# A nanobody against a DnaJ C-terminal domain-containing protein

The surface this nanobody covers has a helical patch on one side, an exposed strand lined with charged side chains in the middle, and a loop and neighbouring strands on the other side. It belongs to the target, a chaperone DnaJ C-terminal domain-containing protein.

Target sequence: MKFQAKVHTPMYDHNDKKYIRLVIPENCVQIIQRMHINKTHLIQNERVDNPLDGHILTVKVPFRYRRVMCEVRGRPMQSLIKDDEVEVTADFKGVWNVGGYSGYSWVLLSASCNS

Starting nanobody: EVQLVESGGGVVQPGGSLRLSCAASGFTGIFKTMYWYRQAAGIERELIASISNVGRTYYVDSVKGRFTISRDNSENTMYLQMNSLRAEDTGLYYCAAVTNGEYIGNRMWVEFYWGQGTLVTVSS

Here is the predicted structure of the unmutated complex.
């Protein structure tokens, strides 16, 4: 899924993984809500991590060997700050169920950071 | 403890009607969205209808025009009016509900609950 976004929360650490939070267009919100609903029957646990908060999507950034491991054009992901513009391709990985928690997972496939 | 309890299932002839209810207990708020799912033998549980706390509805194509979802927010109760029932509507019908989100540590967390199901059999 490809869209224009603005950085809401710059790249950060959570549970030894890297994430970014993006302000996304309304049409993308509606599509993502549908994608989540279509997989909700796979939720096994009561406590659910919802990566979509209004227009803000939380996306996992592939990160190993101290590097962003997906394709990034223009400025480095690490240089992005709040309100910077970015074009991203993100992939919906579906539902996860781990350790009494469940959630929906989005992973960054590529970014174009030209601002 | 939050519990969702379905009722109203039974045996009905093709073309008949049933009204399902889902009553919530142990929850003091209003669920953001409530859902009806069904599961026929040997297949994955499928969404059939949903309704938001403001009354916005969704139906899958196979039930559109035959089923009507509704809810009473003051009682945290949801209903499914099923008309023009067909043999393929046979299955175990589950309600589900999701809470409004709560922000904990840069993450949006919701609570999701399933009922135990009520059996609907459409038999000629």
């Amino acid at each position: 899924m490809k869209f224009q976004a603005k950085v809401h929360t710059p790249m950060y650490d959570h549970n030894d993984k890297k994430y970014i939070r993006l302000v996304i267009p309304e049409n993308c919100v509606q599509i993502i809500q549908r994608m989540h609903i279509n997989k909700t029957h796979l939720i096994q646990n009561e406590r659910v991590d919802n990566p979509l908060d209004g227009h803000i999507l939380t996306v996992k950034v592939p990160f190993r060997y101290r590097r962003v491991m997906c394709e990034v054009r223009g400025r480095p992901m690490q240089s992005l700050i709040k309100d910077d513009e970015v074009e991203v391709t993100a992939d919906f990985k579906g539902v996860w169920n781990v350790g009494g928690y469940s959630g929906y997972s989005w992973v960054l496939l590529s970014a174009s950071c030209n601002s | 403890e939050v519990q969702l309890v379905e009722s109203g299932g039974g045996v009905v002839q093709p073309g008949g009607s049933l009204r399902l209810s889902c009553a919530a207990s142990g929850f003091t708020g209003i669920f953001k969205t409530m859902y009806w799912y069904r599961q026929a033998a040997g297949i994955e549980r499928e969404l059939i209808a949903s309704i938001s706390n403001v009354g916005r509805t969704y139906y899958v194509d196979s039930v559109k025009g035959r089923f009507t979802i509704s809810r009473d927010n003051s009682e945290n109760t949801m209903y499914l009016q099923m008309n023009s029932l067909r043999a393929e509507d046979t299955g175990l019908y589950y309600c589900a509900a999701v809470t409004n989100g709560e922000y904990i540590g840069n993450r949006m967390w919701v609570e999701f609950y399933w009922g135990q199901g009520t059996l609907v059999t459409v038999s000629s």

Residues are numbered sequentially along each chain, without an antibody numbering scheme. In the starting model, the binder's third hypervariable loop, CDR3, runs alongside the exposed strand and makes backbone hydrogen bonds with target Glu46, Val48 and Asn50. Binder framework residues cover Ile37 and His41 in the target's helical patch, while Tyr58 of CDR2 rests on target Arg34.

All structures and effects here come from comparing computed models, and none is measured. Each mutant is judged against the parent sequence, meaning the best design up to that point.

## CDR3 along the exposed strand

What happens on changing binder Tyr113 to Asp, at the end of CDR3? The replacement is predicted to be very harmful. The tyrosine lies against target Glu46, whereas the mutant cannot be placed reliably on the target. A likely reason is that aspartate removes the ring and brings a negative charge next to an acidic side chain.

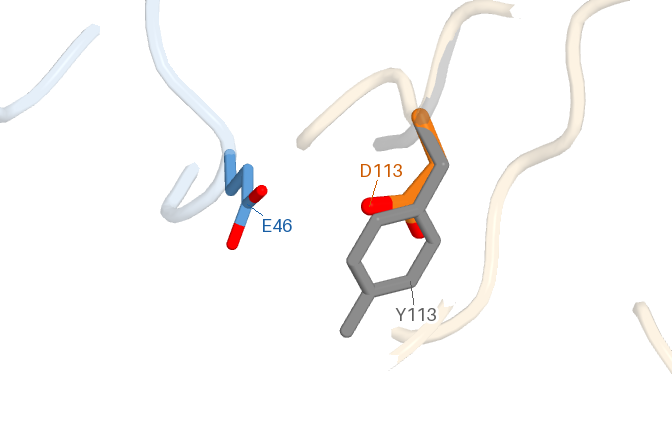
Binder Tyr113 to Asp is overlaid on the parent pose beside target Glu46, with the old side chain gray, the new one orange and the target blue. In every panel, a dashed line is a polar contact in that particular model; only those that persist from model to model count as bonds in the text.

How does the binder respond to Phe112 to Asp, one position earlier? The predicted effect is strongly negative. Phenylalanine sits against target Thr40 and Ile43 while its backbone bonds to that of Glu46. With aspartate, no dependable complex emerges, probably because a charged group is costly to bury against this largely nonpolar patch.

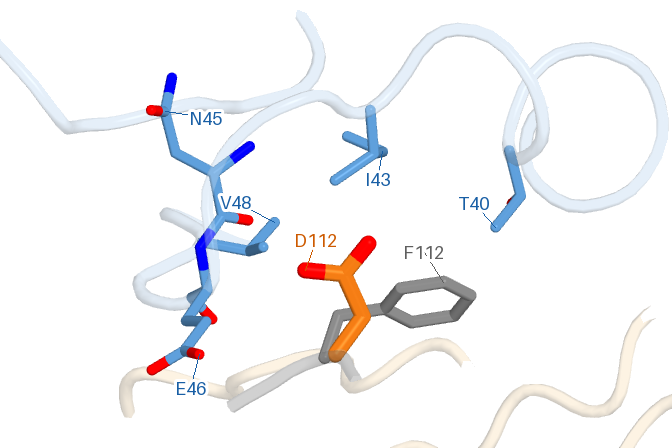
Phe112 to Asp is overlaid on the parent pose among target Thr40, Ile43, Glu46 and Val48.

What does Arg107 to Leu do in the middle of CDR3? It is expected to reduce affinity sharply. The binder's arginine lies against target Asp49 and forms a salt bridge with it. Leucine offers no charge or side-chain hydrogen bond to an aspartate, which may explain why the mutant's position on the target becomes uncertain.

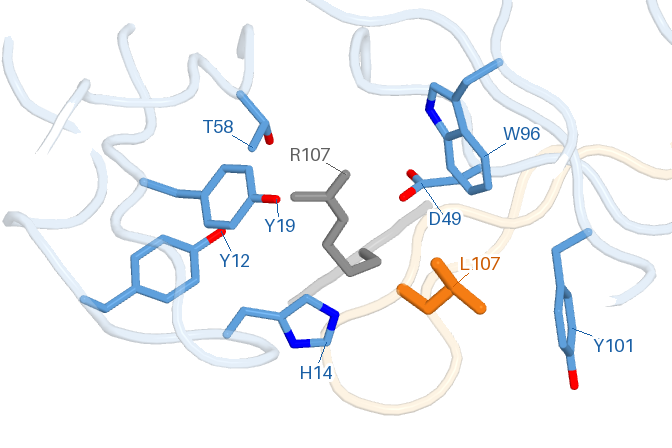
Arg107 to Leu is superimposed on the parent pose near target His14, Asp49 and Tyr101.

Back at the end of the loop, how does Tyr113 to Arg fare? This replacement is predicted to be harmless, with no real gain, so the parent sequence keeps tyrosine. Arginine preserves the contact with target Glu46 and adds a salt bridge to it. Taken with the aspartate mutant, this suggests that the position accepts a large neutral or positive side chain, and that an added ion pair need not improve an interface.

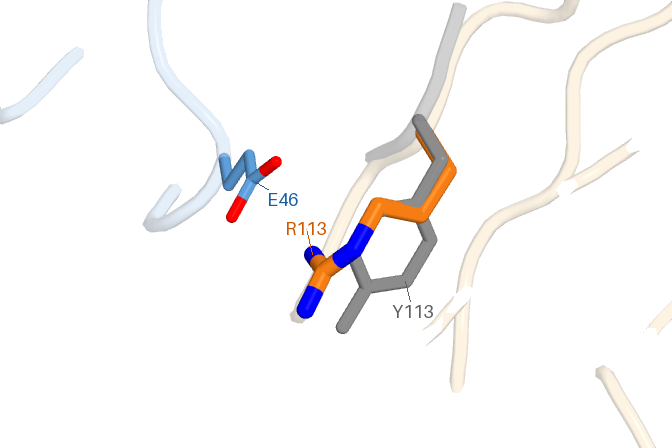
Tyr113 to Arg is shown beside target Glu46.

What comes of Phe112 to Tyr, which adds only a hydroxyl to the binder? The predicted effect is negative. Where phenylalanine fits against target Thr40 and Ile43, tyrosine leaves the binding arrangement in doubt. The hydroxyl may make the ring too long or too polar for this site.

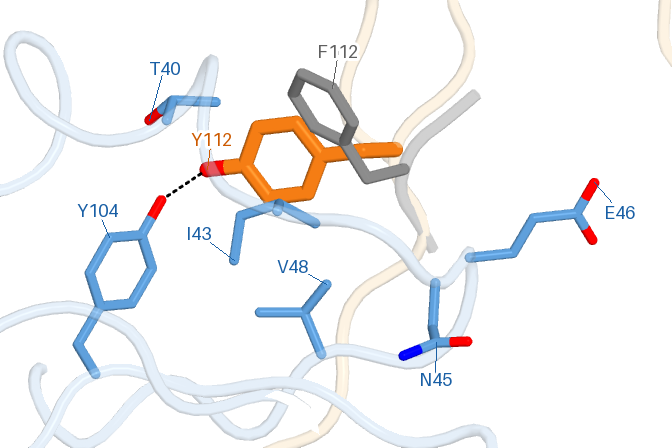
Phe112 to Tyr is shown with target Thr40, Ile43, Glu46 and Tyr104.

## The middle of CDR3 and its neighbours

Does binder Asn106 to Ser make a difference? Affinity is expected to stay about the same, and the replacement is not kept. Asparagine only grazes target Tyr12 and Arg21, while serine makes a hydrogen bond to target His14 and a backbone-mediated one to Arg21. Elsewhere, binder Phe112 loses contact with target Ile43, so gains and losses may cancel.

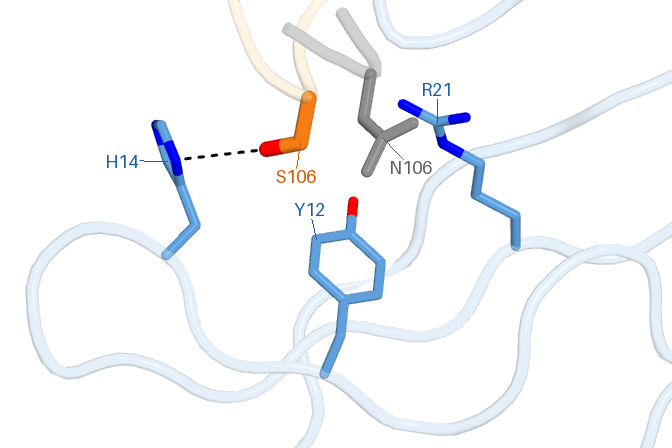
Asn106 to Ser appears with target Tyr12, His14 and Arg21.

What follows from Trp109 to Leu, in the stretch of CDR3 that pairs with the strand? The replacement is predicted to be harmful. Tryptophan spreads across target Arg47, Val48, Asp49 and Tyr101, and the leucine mutant yields no trustworthy arrangement. Leucine may fit this surface poorly, although this mutant alone cannot separate size from shape.

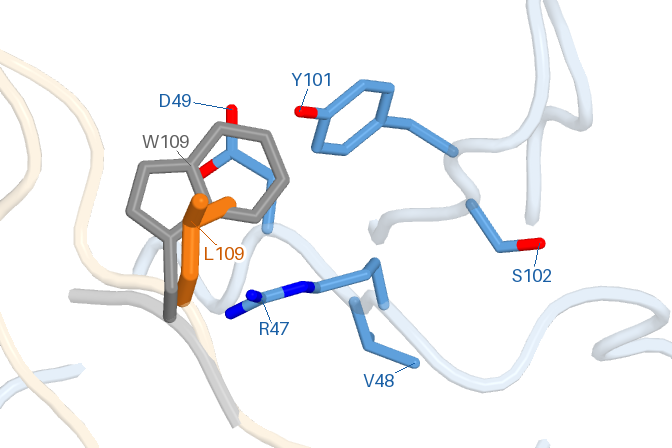
Trp109 to Leu appears with target Arg47, Val48, Asp49 and Tyr101.

How does an aromatic side chain do in binder Arg107 to Tyr? The predicted effect is strongly negative. Tyrosine cannot reproduce the arginine's salt bridge to target Asp49, and the model no longer settles on a clear complex. Since both leucine and tyrosine fare badly, the positive charge is probably what matters here.

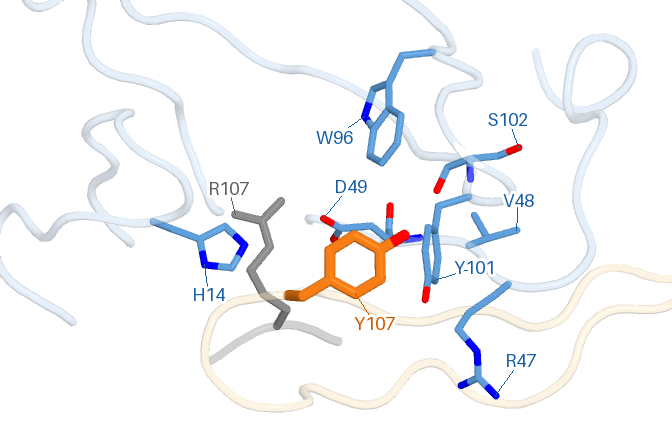
Arg107 to Tyr is overlaid on the parent pose near target His14, Asp49, Trp96 and Tyr101.

What is the result of Glu111 to Trp, further along CDR3? The predicted effect is neutral, and glutamate stays. The binder's glutamate forms a salt bridge with target Arg47 but also sits near the like charge of target Glu46. Tryptophan lies against both, giving up the attraction and the repulsion together, which may amount to an even trade. Binder Tyr103 also stops packing against target Arg21.

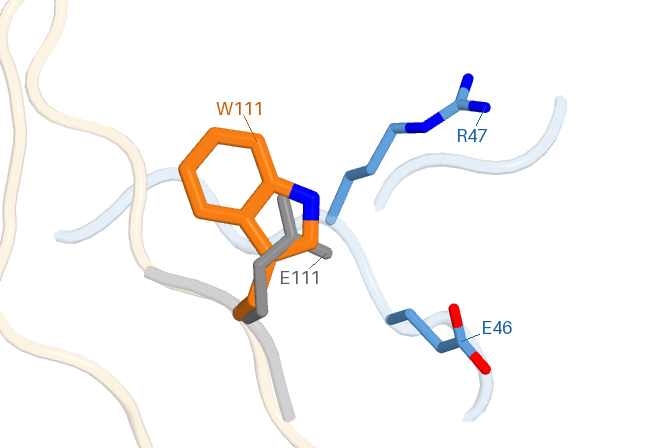
Glu111 to Trp is drawn with target Glu46 and Arg47.

And what of binder Trp109 to Pro? It is expected to reduce affinity greatly. The broad contact with target Arg47, Val48, Asp49 and Tyr101 gives way to a model too uncertain to interpret. Besides being much smaller, proline restricts the backbone, and it plausibly distorts the strand pairing made by binder residues 108 and 110 on either side.

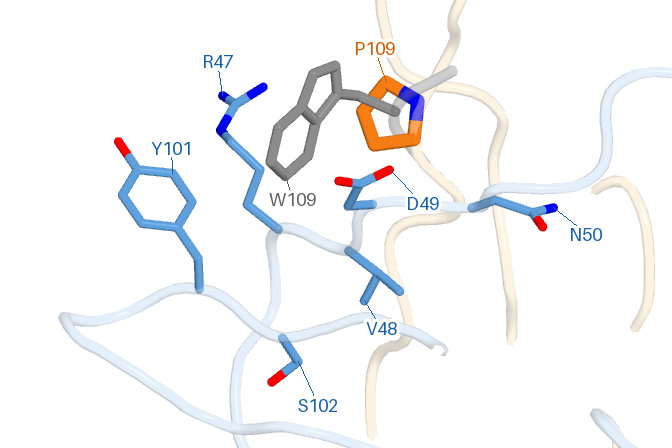
Trp109 to Pro is superimposed on the parent pose beside target Arg47, Val48, Asp49, Asn50 and Tyr101.

## The helical patch and the target loop

What happens with Phe112 to Met, which trades a ring in the binder for a flexible chain? The replacement is predicted to be harmless but brings no advantage, and it is not carried forward. Methionine keeps the contacts with target Thr40 and Ile43 and the backbone bond to Glu46. The site thus appears to need nonpolar character more than an aromatic ring.

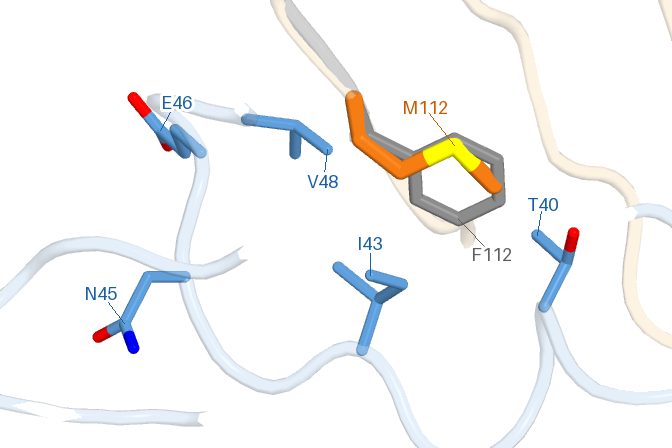
Phe112 to Met is shown among target Thr40, Ile43, Glu46 and Val48.

At the other end of the paired stretch, how does binder Met108 to Leu fare? It is predicted to be helpful, and this mutant becomes the parent sequence. Both residues bond through the backbone to target Asn50 and touch Asp53, while methionine's packing against Asn50 is absent from this leucine model. The contacts do not explain the gain, though the less flexible leucine may give up less freedom on binding.

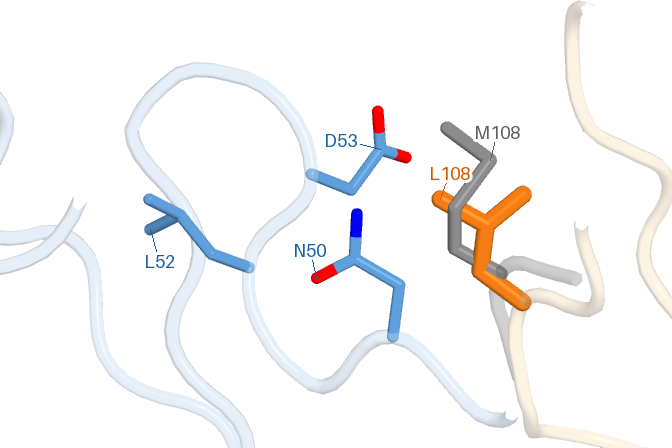
Met108 to Leu is shown with target Asn50, Leu52 and Asp53.

What does Tyr103 to Arg do, earlier in CDR3? It is expected to enhance affinity greatly, and it joins Leu108 in the parent sequence. In the Leu108 design, the tyrosine hydrogen bonds to target Arg21 and Asp53 and rests against the latter. Arginine keeps that packing and forms a salt bridge with Asp53, a charge match that probably drives the gain.

Changes elsewhere may contribute as well. Binder Asn106 now lies against target Arg21 and hydrogen bonds to it, and binder Tyr37 gains contact with target His41.

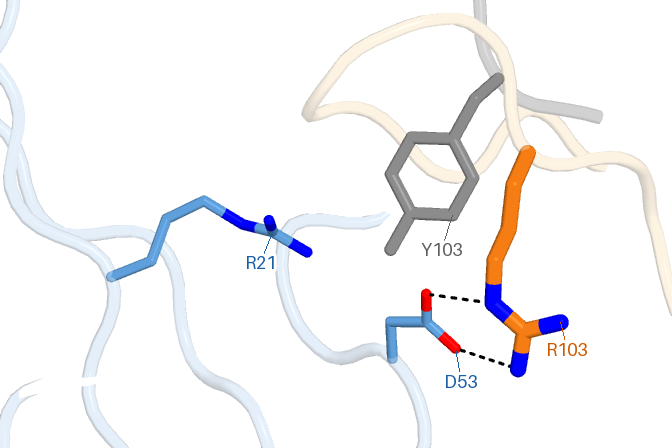
Tyr103 to Arg is drawn with target Arg21 and Asp53.

## Side chains over the target strands

With Arg103 and Leu108 in place, what is the effect of binder Trp109 to Ile? It is predicted to be harmless, with no benefit, so tryptophan stays. Isoleucine still reaches target Asp49 and Tyr101 but no longer Arg47 or Val48. Binder Glu111 also loses its packing against target Arg47, along with its unfavourable closeness to Glu46.

Isoleucine branches next to the backbone and favours strand conformations, which might explain why it is tolerated where leucine and proline are not. Those mutants have a different parent sequence, however, so the comparison is indirect.

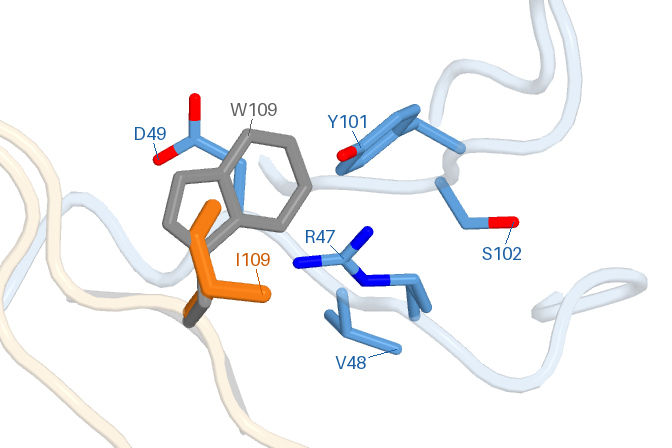
Trp109 to Ile appears with target Arg47, Val48, Asp49 and Tyr101.

How does the binder respond to Leu108 to Gly? The replacement is predicted to be very harmful. In the current parent sequence, leucine touches target Asn50 and Asp53 and shares a backbone bond with Asn50, whereas the glycine mutant has no reliable placement. Glycine could in principle make the same bond, so the likely costs are lost side-chain packing and a floppier backbone.

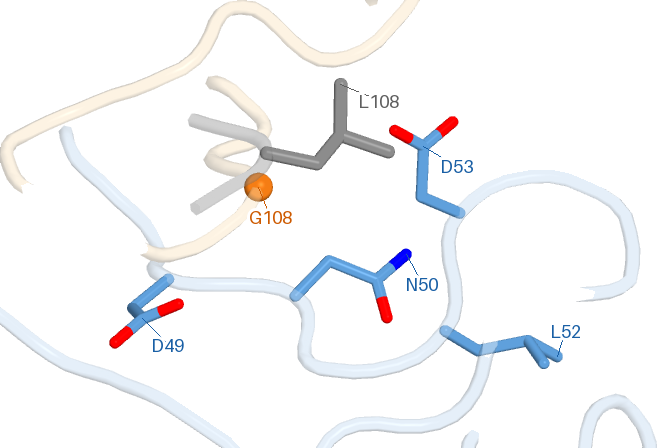
Leu108 to Gly is overlaid on the parent pose near target Asp49, Asn50, Leu52 and Asp53.

What does a larger side chain do in binder Asn106 to Tyr? The predicted effect is neutral, and asparagine is retained. By now the asparagine rests against target Tyr12 and Arg21 and hydrogen bonds to Arg21. Tyrosine touches both and extends to target Thr9 but loses the hydrogen bond. With serine also tolerated, this position seems to have several comparable ways of meeting the target.

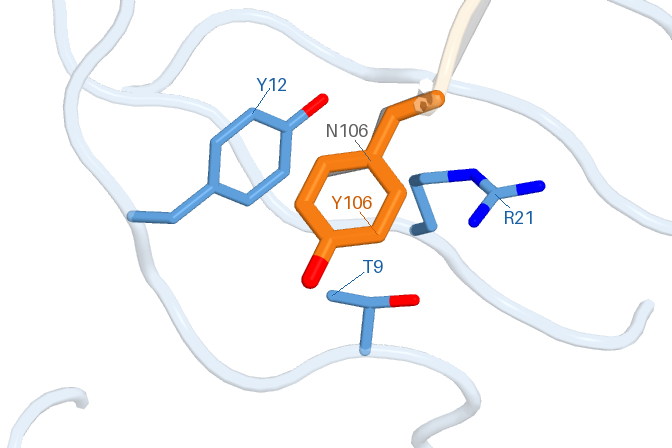
Asn106 to Tyr is shown with target Thr9, Tyr12 and Arg21.

## Between the helical patch and the strand

What comes of binder Phe112 to Leu? The predicted effect is positive, and the replacement enters the parent sequence. Leucine keeps the contacts with target Thr40 and Ile43 and the backbone bond to Glu46. Nearby, binder Trp114 gains contact with target Thr40 but loses a hydrogen bond to the Ile43 backbone, and binder Tyr37 no longer packs against target His41.

These mixed changes do not settle the cause. A compact nonpolar side chain may simply fit best, which would agree with methionine being tolerated and tyrosine and aspartate being disfavoured.

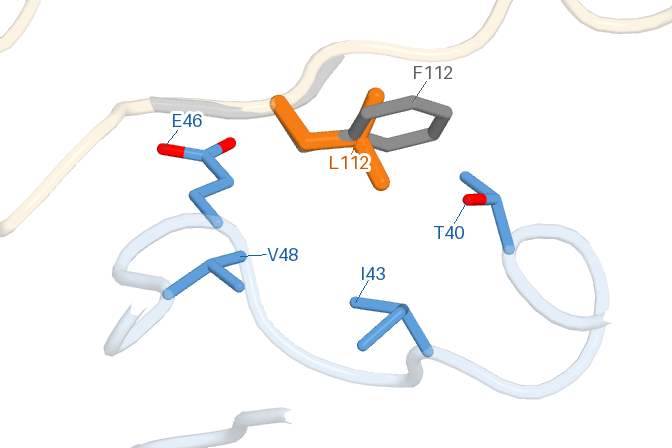
Phe112 to Leu is drawn among target Thr40, Ile43, Glu46 and Val48.

How does Trp109 to Ile fare once the binder also carries Leu112? Affinity is again expected to change little, and the parent sequence keeps tryptophan. Isoleucine retains target Asp49 and Tyr101 while giving up Arg47 and Val48, and this time binder Glu111 loses its salt bridge to Arg47. Both isoleucine mutants suggest that some contact with target Arg47 can be spared.

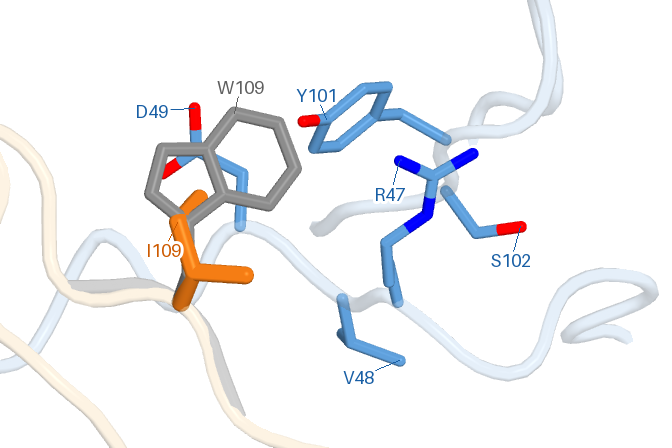
Trp109 to Ile is shown beside target Arg47, Val48, Asp49, Tyr101 and Ser102.

## The whole interface

The best design overall combines Tyr103 to Arg, Met108 to Leu and Phe112 to Leu. Together they are expected to enhance affinity greatly over the starting nanobody, and the interface is modelled with confidence.

Final nanobody: EVQLVESGGGVVQPGGSLRLSCAASGFTGIFKTMYWYRQAAGIERELIASISNVGRTYYVDSVKGRFTISRDNSENTMYLQMNSLRAEDTGLYYCAAVTNGERIGNRLWVELYWGQGTLVTVSS

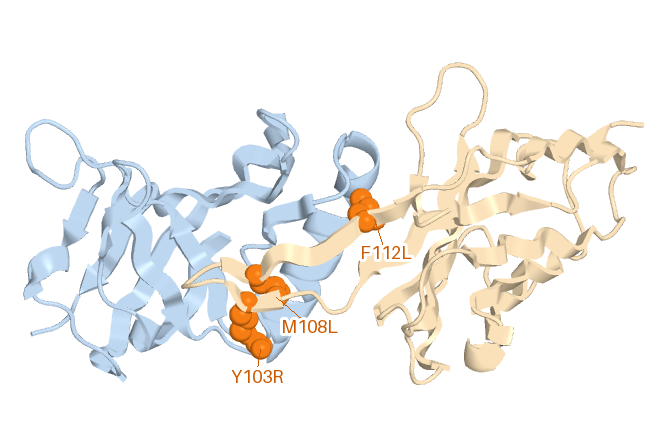
The final complex shows the target in pale blue and the binder in pale orange, with side chains that differ from the start as orange spheres.

The predictions favour a binder whose CDR3 pairs along the target's exposed strand, with backbone bonds from binder residues 108, 110 and 112 to target Asn50, Val48 and Glu46. They favour arginine at binder positions 103 and 107, facing target Asp53 and Asp49. Leucine is the preferred side chain among those tried at 108, beside the target loop, and at 112, against target Thr40 and Ile43. Binder position 109 does well with tryptophan or, at least in the later designs, isoleucine over target Asp49 and Tyr101. The framework also covers target Ile37 and His41, though no mutant tests those binder residues.

There is latitude at binder position 106 for serine or tyrosine, at 111 for tryptophan and at 113 for arginine, none with a predicted gain. The predictions argue against uncharged replacements for Arg107, aspartate at 112 or 113, tyrosine at 112 and leucine at 109. They also disfavour glycine at 108 and proline at 109, where the binder appears to need both side-chain packing and a regular strand backbone.